# Fitting a minibinder around a leucine on a nucleotidyl transferase domain

A leucine at the start of a target helix stood at the heart of this site, with four side chains of the starting binder gathered around it. The target was a polymerase nucleotidyl transferase domain-containing protein from unclassified Desulfobacteraceae, and the binder was an 89-residue helical miniprotein. All structures and binding outcomes here were computed rather than measured.

Target sequence: MNKDNILKILKSHLPFIRTRFYVKDIGIFGSFVRKEEHETSDIDILVDIEDGHHDLFNYLRLRYYLEELFDTKVDLVIKESVKSKIRERIFREVVYA

Starting binder: SNAREAFEILKMMAMGPDNLEEAKELKEEGLEYLKKSKVEESKKEEVKRIADEIIEILEEAVKDNGGLYEKGRKIARYVDRMRKLILGQ

The two are predicted to dock like this:
């Protein structure tokens, strides 16, 4: 699984992801974007959740859905939770679906 | 197997429920399969403790939505521990 495959799969499921999990935007970053991934790499995903819908159950269900979709562990990072110190680094490399 | 079914239900309990009541129901179902499994008893006891801890995190989240990402990551680590205890992976 590579960057282009992950993005293609995300794009094809995007209408469902938006409505089911209250997602404004979703993208990938980290090793898959830098093409430094190996067989056991987690997929780093950045998600922007609609205001008023930041709850743990929604987060867990979205994470579960994405891990099943890719058959790979996902590190699901919420955009709002990104600390200011590392925010610029993540936002510079993220590729949105 | 009863062990694999137990793990799949407990993973669903941790990550798939719509609400706390559903999570508690899935916990009891998953632990019932675990009870029937050939998993070592000390490991069954540890899995039960982990499942209770996950429910506590979900209960906290119902009362206070703060620390969402940290709580989610903690639950994910607990799921990994249950996988190792139940399936040896």

Each variant was built from, and compared with, the baseline, meaning the best design so far. Replacements were always in the binder.

## Asp18Glu

Here Asp18Glu kept predicted binding steady. The longer loop acid retained the salt bridge to target Arg61, packed against it, and also reached target Arg20. These extra contacts brought no clear benefit, so aspartate stayed.

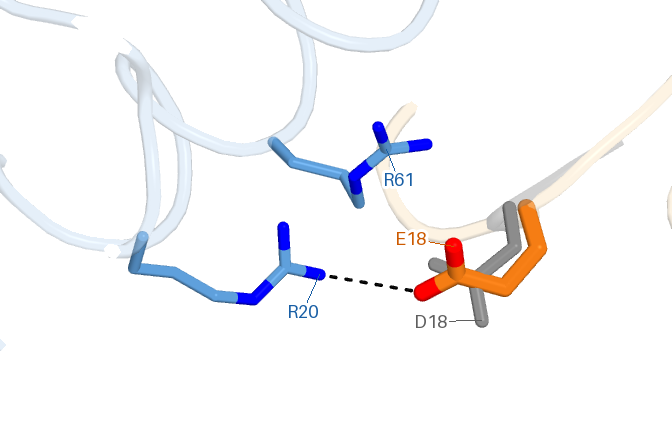
Asp18Glu beside target Arg20 and Arg61, with the old side chain gray, the new one orange and target residues blue. Only one of the repeated predictions is pictured each time, with dashes for its possible hydrogen bonds; the text follows the consensus of the predictions, so the two can differ.

## Lys11Trp, Pro17Trp, Asn65His and Leu68Met

Against the baseline, Lys11Trp, Pro17Trp, Asn65His and Leu68Met were predicted to make a far poorer binder, and were dropped. All four original residues had touched the target, Lys11 through a salt bridge to target Glu68 that tryptophan cannot form. The variant could not be placed reliably, leaving its contacts unknown.

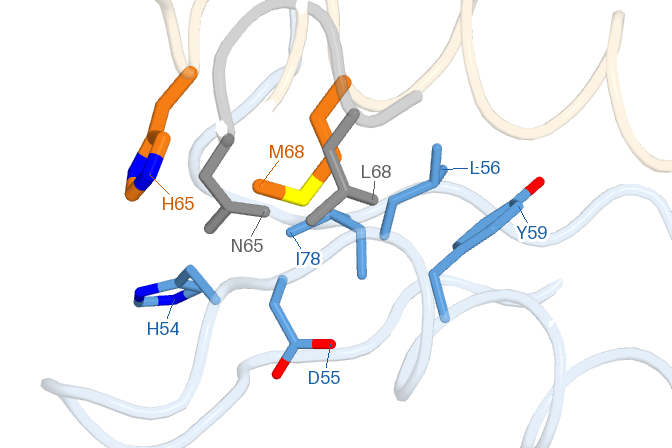
Leu68Met and Asn65His near target His54, Asp55, Leu56, Tyr59 and Ile78.

## Lys11Tyr, Gly16Trp, Asp18Gln and Ile75Leu

With Lys11Tyr, Gly16Trp, Asp18Gln and Ile75Leu in place, modelled binding was far weaker, and the baseline stood. The charges that had paired with target Glu68 and Arg61 were gone, and a bulky ring replaced a glycine near target Tyr64. Either might have hurt, but no dependable complex emerged to tell.

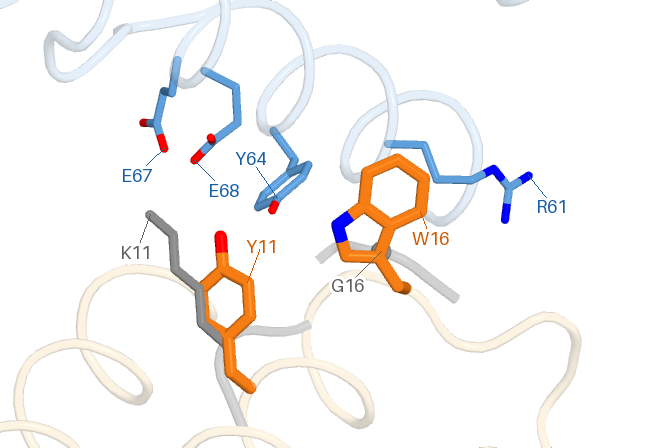
Gly16Trp and Lys11Tyr near target Arg61, Tyr64, Glu67 and Glu68.

## Pro17Ala

The Pro17Ala variant was predicted to bind tighter and became the baseline. Alanine kept this loop position's backbone hydrogen bond to target Arg61 but gave up proline's packing against target Phe57. The contacts did not explain the gain; perhaps removing proline's ring let the loop settle more comfortably.

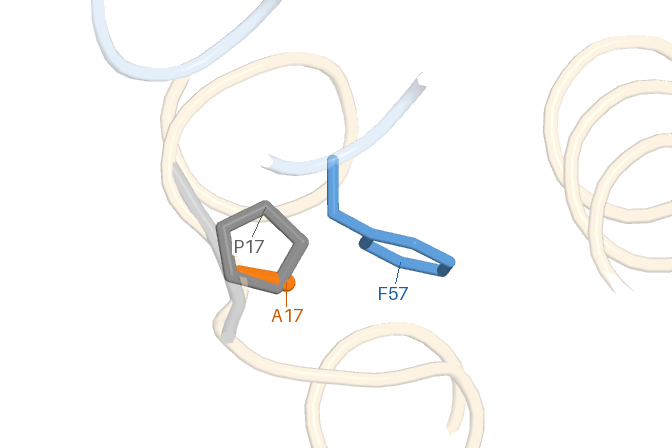
Pro17Ala beside target Phe57.

## Asp80Ser

Asp80Ser left computed binding about level and was not kept. On binder helix 4, a salt bridge to target Lys73 became a hydrogen bond, suggesting that a neutral polar partner could serve that lysine adequately.

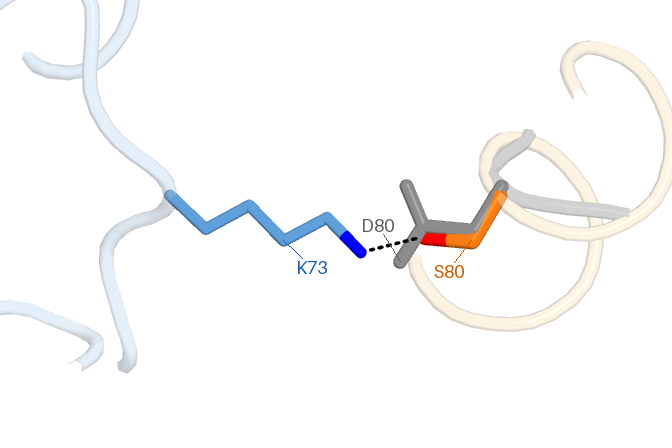
Asp80Ser beside target Lys73.

## Gly16Phe, Leu68Gln and Arg83Asn

Gly16Phe, Leu68Gln and Arg83Asn were predicted to give a much poorer binder, and were discarded. Binder Leu68 had nestled among target residues including Leu56, Tyr59 and Ile78, while Gly16 only grazed the target and Arg83 had no regular partner. Crowding at position 16 was again a possibility, but there was no trustworthy structure to check.

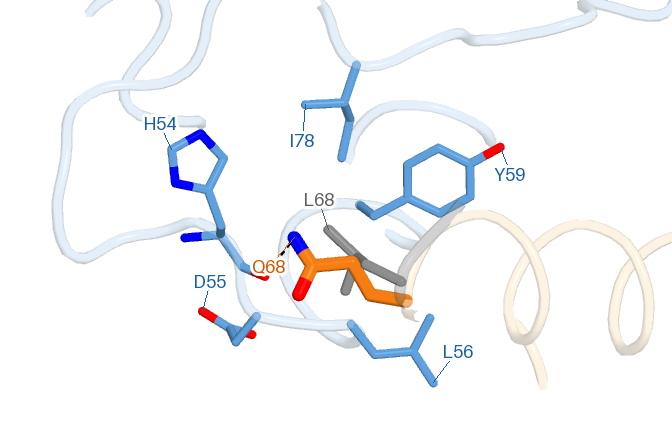
Leu68Gln among target His54, Asp55, Leu56, Tyr59 and Ile78.

## Lys11Asn, Ala17Ile and Arg73Asp

With Lys11Asn, Ala17Ile and Arg73Asp, predicted binding was weaker, so the baseline remained. Binder position 11 lost its salt bridge to target Glu68, and position 73 went from pairing with target Asp75 to facing it with a like charge. Poorer charge matching plausibly contributed, although Ile17 restored packing against target Phe57.

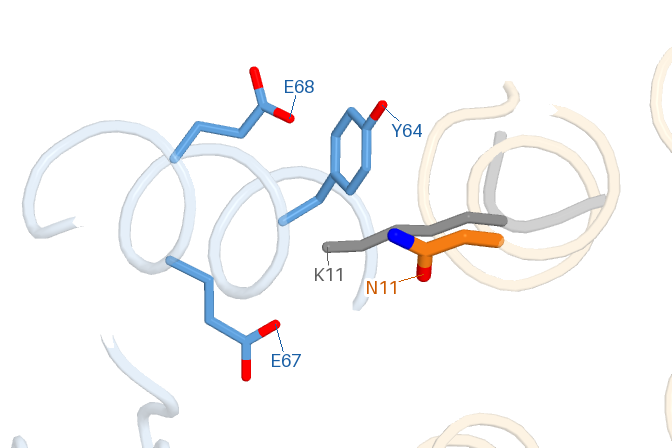
Lys11Asn near target Tyr64, Glu67 and Glu68.

## Lys11Arg, Met12Lys and Leu68Thr

The variant combining Lys11Arg, Met12Lys and Leu68Thr bound tighter in the model and became the baseline. On binder helix 1, arginine's broad charged group bridged target Glu67 as well as Glu68, and Lys12 lay against target Tyr64, which methionine had only brushed.

Binder Thr68 surrendered most of leucine's packing, but neighbouring Gly66 and Tyr69 gained backbone-to-backbone hydrogen bonds with target Leu56 and His54, respectively. The smaller residue may have let the main chains approach. Meanwhile, binder Asp18 lost its salt bridges and Met15 its backbone bond to target Arg61. No single replacement could be credited.

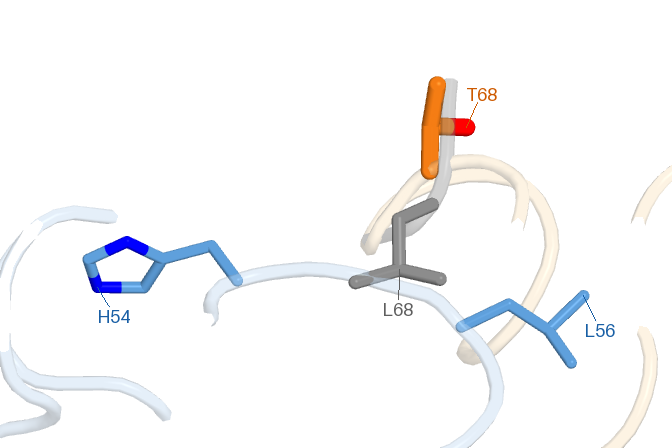
Leu68Thr near target His54 and Leu56, with the old binder superimposed on the new pose.

## Asp18Glu, Lys71Arg and Arg73Gln

Here Asp18Glu, Lys71Arg and Arg73Gln held predicted binding steady and were not adopted. Glu18 paired with target Arg20 and Arg61, Arg71 rested on target Leu56, and Gln73 hydrogen-bonded to target Tyr59 and Arg63. Losses elsewhere may have offset these gains: binder Ala61 and Val62 left target Phe57, and Gly66 lost its backbone bond.

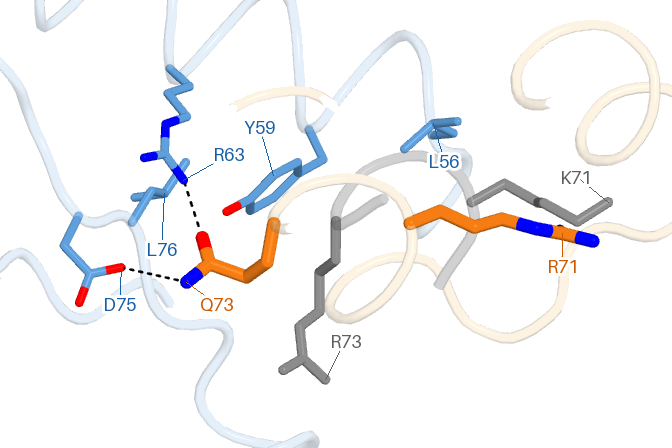
Arg73Gln and Lys71Arg near target Leu56, Tyr59 and Arg63.

## Lys38Pro, Lys71Met, Arg73Gln and Ile75Val

Against the baseline, Lys38Pro, Lys71Met, Arg73Gln and Ile75Val were predicted to make a better binder, and all were carried forward. Met71 packed against target Leu56, which lysine had scarcely reached, and binder Thr68 gained a backbone bond to the same leucine. Val75 preserved contact with target Leu60, Gln73 eased away from target Tyr59, and Pro38 made no lasting target contact. A more hydrophobic setting for target Leu56 was a plausible benefit, though no variant isolated it.

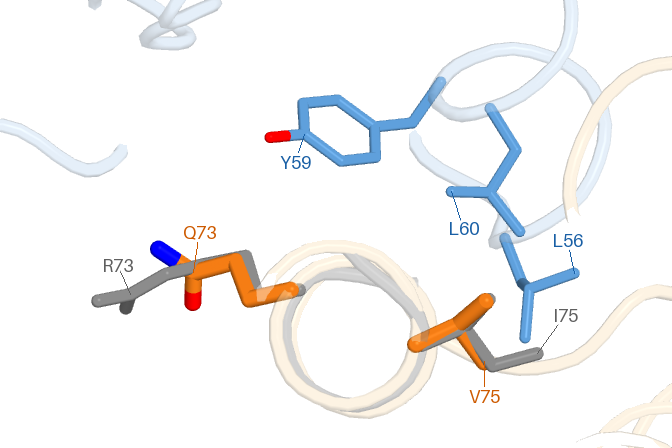
Ile75Val and Arg73Gln near target Leu56, Tyr59 and Leu60.

## Lys12Met, Met15Val, Ala61Gly and Thr68Gln

With Lys12Met, Met15Val, Ala61Gly and Thr68Gln in place, computed binding was far weaker, and the set was dropped. Met12 still met target Tyr64, but Val15 no longer reached target Arg63, and Gly61 lacked the methyl that had touched target Leu56 and Phe57. Gln68 made new contacts, yet the backbone-to-backbone bonds of binder positions 66, 68 and 69 disappeared, probably a costly exchange.

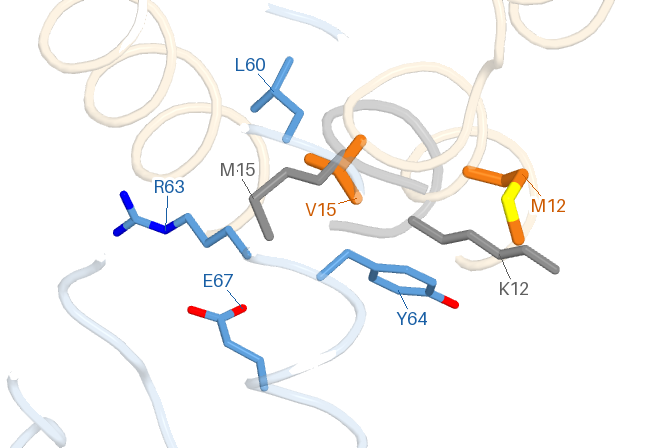
Met15Val and Lys12Met near target Leu60, Arg63, Tyr64 and Glu67.

## Thr68Phe, Gly72Tyr and Ala76Trp

The Thr68Phe, Gly72Tyr and Ala76Trp variant was predicted to bind much more weakly and was set aside. Each ring found partners: Phe68 at target Asp55 and Leu56, Tyr72 around target Tyr59 and Leu60, and Trp76 at target Arg63. The same backbone bonds vanished, however, suggesting that bulk disturbed a close fit.

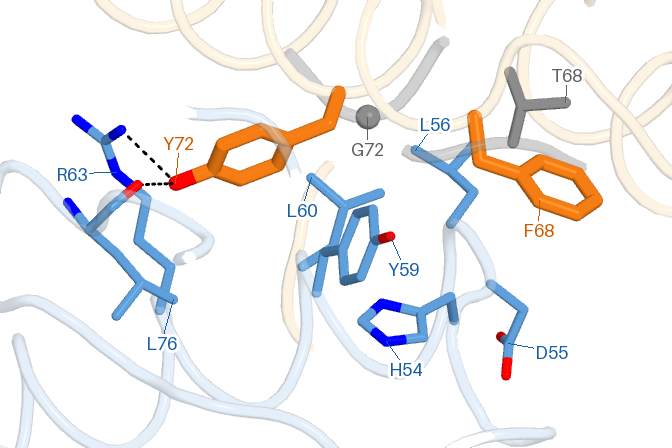
Gly72Tyr and Thr68Phe near target Asp55, Leu56, Tyr59, Leu60 and Arg63.

## Gly67Ser

Gly67Ser lowered predicted binding, so glycine stayed. Glycine had skimmed target Asp55 and Leu56, whereas serine found no stable partner, and binder Gly66 and Thr68 both lost their backbone bonds to target Leu56. Glycine tolerates backbone angles that other residues resist, and this loop may have needed them.

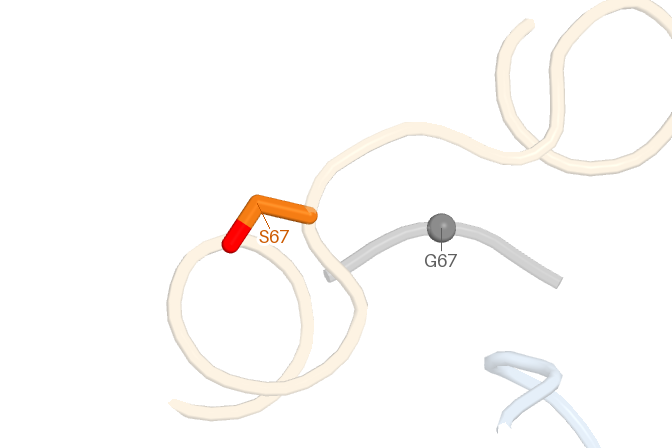
Gly67Ser, with the old binder superimposed on the new pose and no target residue near enough to draw.

## Arg11Tyr, Lys12Arg, Ala61Pro and Gly66Asp

Arg11Tyr, Lys12Arg, Ala61Pro and Gly66Asp were predicted to leave a poorer binder, and the baseline held. Binder positions 11 and 12 stayed against target Tyr64, but Tyr11 offered only a hydrogen bond to target Glu67 in place of salt bridges. Pro61 lost target Phe57, and Asp66 bonded to target Ser81 as the loop's pairing with target His54 and Leu56 came apart. Any of these shifts could have contributed.

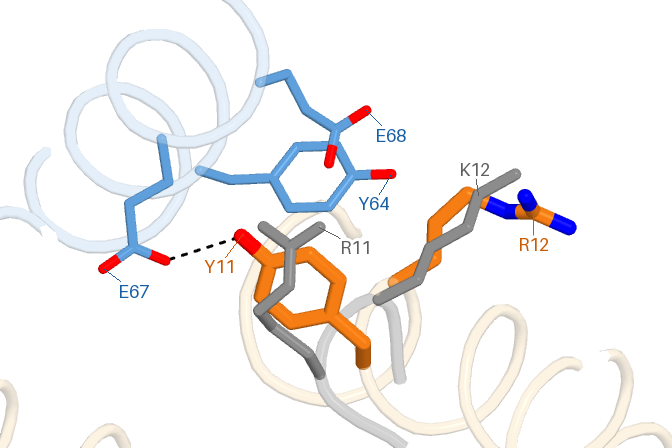
Arg11Tyr and Lys12Arg near target Tyr64, Glu67 and Glu68.

## Ala17Glu, Gly66Tyr and Asp80Glu

With Ala17Glu, Gly66Tyr and Asp80Glu, modelled binding was far weaker, and none was kept. Glu17 lost the backbone bond to target Arg61, and binder Met15 lifted off target Leu60 and Arg63. Tyr66 retained its backbone bond and added packing, while Glu80 kept its salt bridges but approached the like charge of target Glu67. Disruption around the end of binder helix 1 was one possible cause.

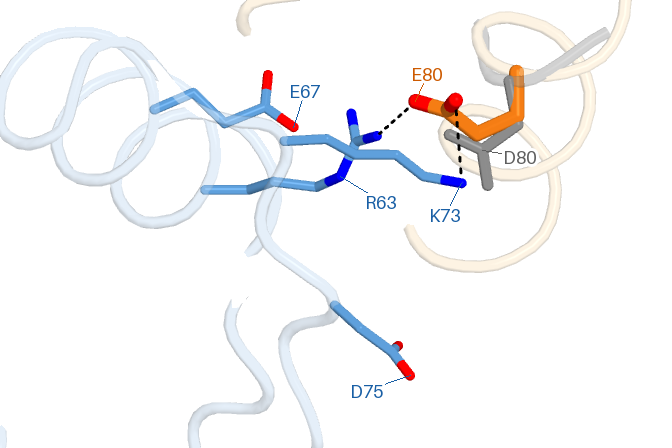
Asp80Glu among target Arg63, Glu67, Lys73 and Asp75.

## Val47Ile, Tyr69Arg, Gln73Arg and Asp80Glu

The variant carrying Val47Ile, Tyr69Arg, Gln73Arg and Asp80Glu was expected to bind far more weakly and was discarded. Binder Tyr69 had packed against target Tyr59 and Ile78 and hydrogen-bonded to target His54 and Ser81; arginine kept only packing against that serine. Glu80 lost the salt bridges, and neither Ile47 nor Arg73 engaged the target consistently. Losing the aromatic ring likely mattered, but it was never tested alone.

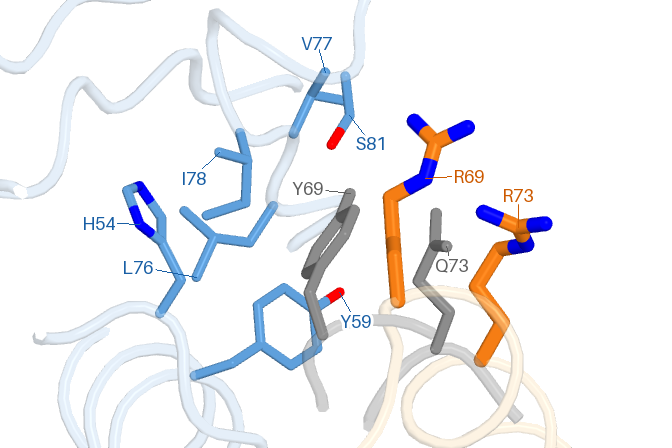
Tyr69Arg and Gln73Arg near target His54, Tyr59, Ile78 and Ser81.

## Leu58Phe

Here Leu58Phe lowered predicted binding and was not kept. From binder helix 3, the ring pressed against target Leu56, Phe57 and Leu60, which leucine had only grazed. Yet binder Ala61 lost its packing, and Thr68 its backbone bond, with target Leu56. The larger side chain apparently displaced useful contacts.

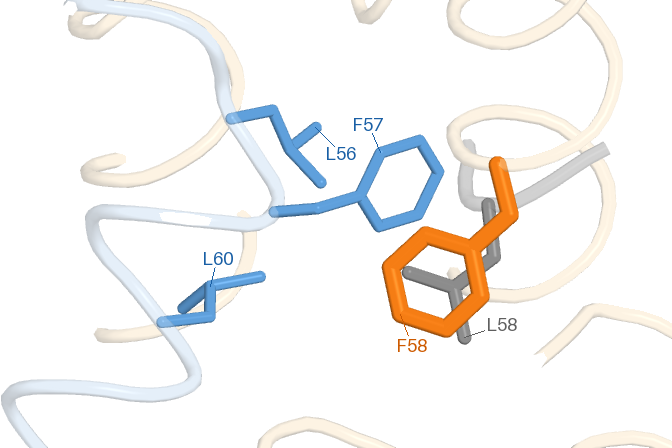
Leu58Phe beside target Leu56, Phe57 and Leu60.

## The resulting design

The best design carried Lys11Arg, Met12Lys, Pro17Ala, Lys38Pro, Leu68Thr, Lys71Met, Arg73Gln and Ile75Val. It was predicted to bind far better than the start, with a confidently modelled interface.

Final binder: SNAREAFEILRKMAMGADNLEEAKELKEEGLEYLKKSPVEESKKEEVKRIADEIIEILEEAVKDNGGTYEMGQKVARYVDRMRKLILGQ

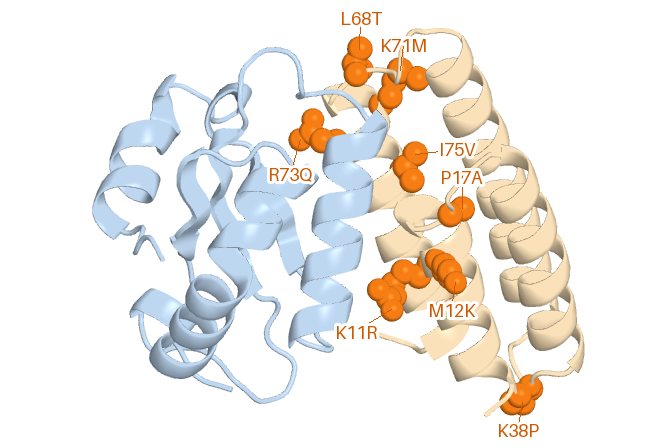
The final complex, with the target pale blue, the binder pale orange and side chains that differ from the start as orange spheres.

## What this target wanted from a binder

The predictions favored modest hydrophobic side chains over target Leu56, Phe57 and Leu60, supplied by binder Met15, Ala61, Val62, Met71 and Val75. Beside them, they favored a compact binder stretch of Gly66, Gly67, Thr68 and Tyr69 that paired backbones with target His54 and Leu56 and set an aromatic ring against target Tyr59 and Ile78.

At the edges, the favored design had a positive Arg11 facing target Glu67 and Glu68, a long Lys12 along target Tyr64, and a small Ala17 near target Arg61. Binder Asp80 faced target Lys73, although serine did about as well when tried. Many of these preferences came from grouped replacements and remained inferences.

The predictions argued against replacing binder Gly67 or enlarging Leu58 and, less directly, against aromatic bulk at binder positions 16, 72 and 76 or losing the charge at 11. Extra side-chain contacts did not improve predicted binding when they cost the loop its backbone pairing.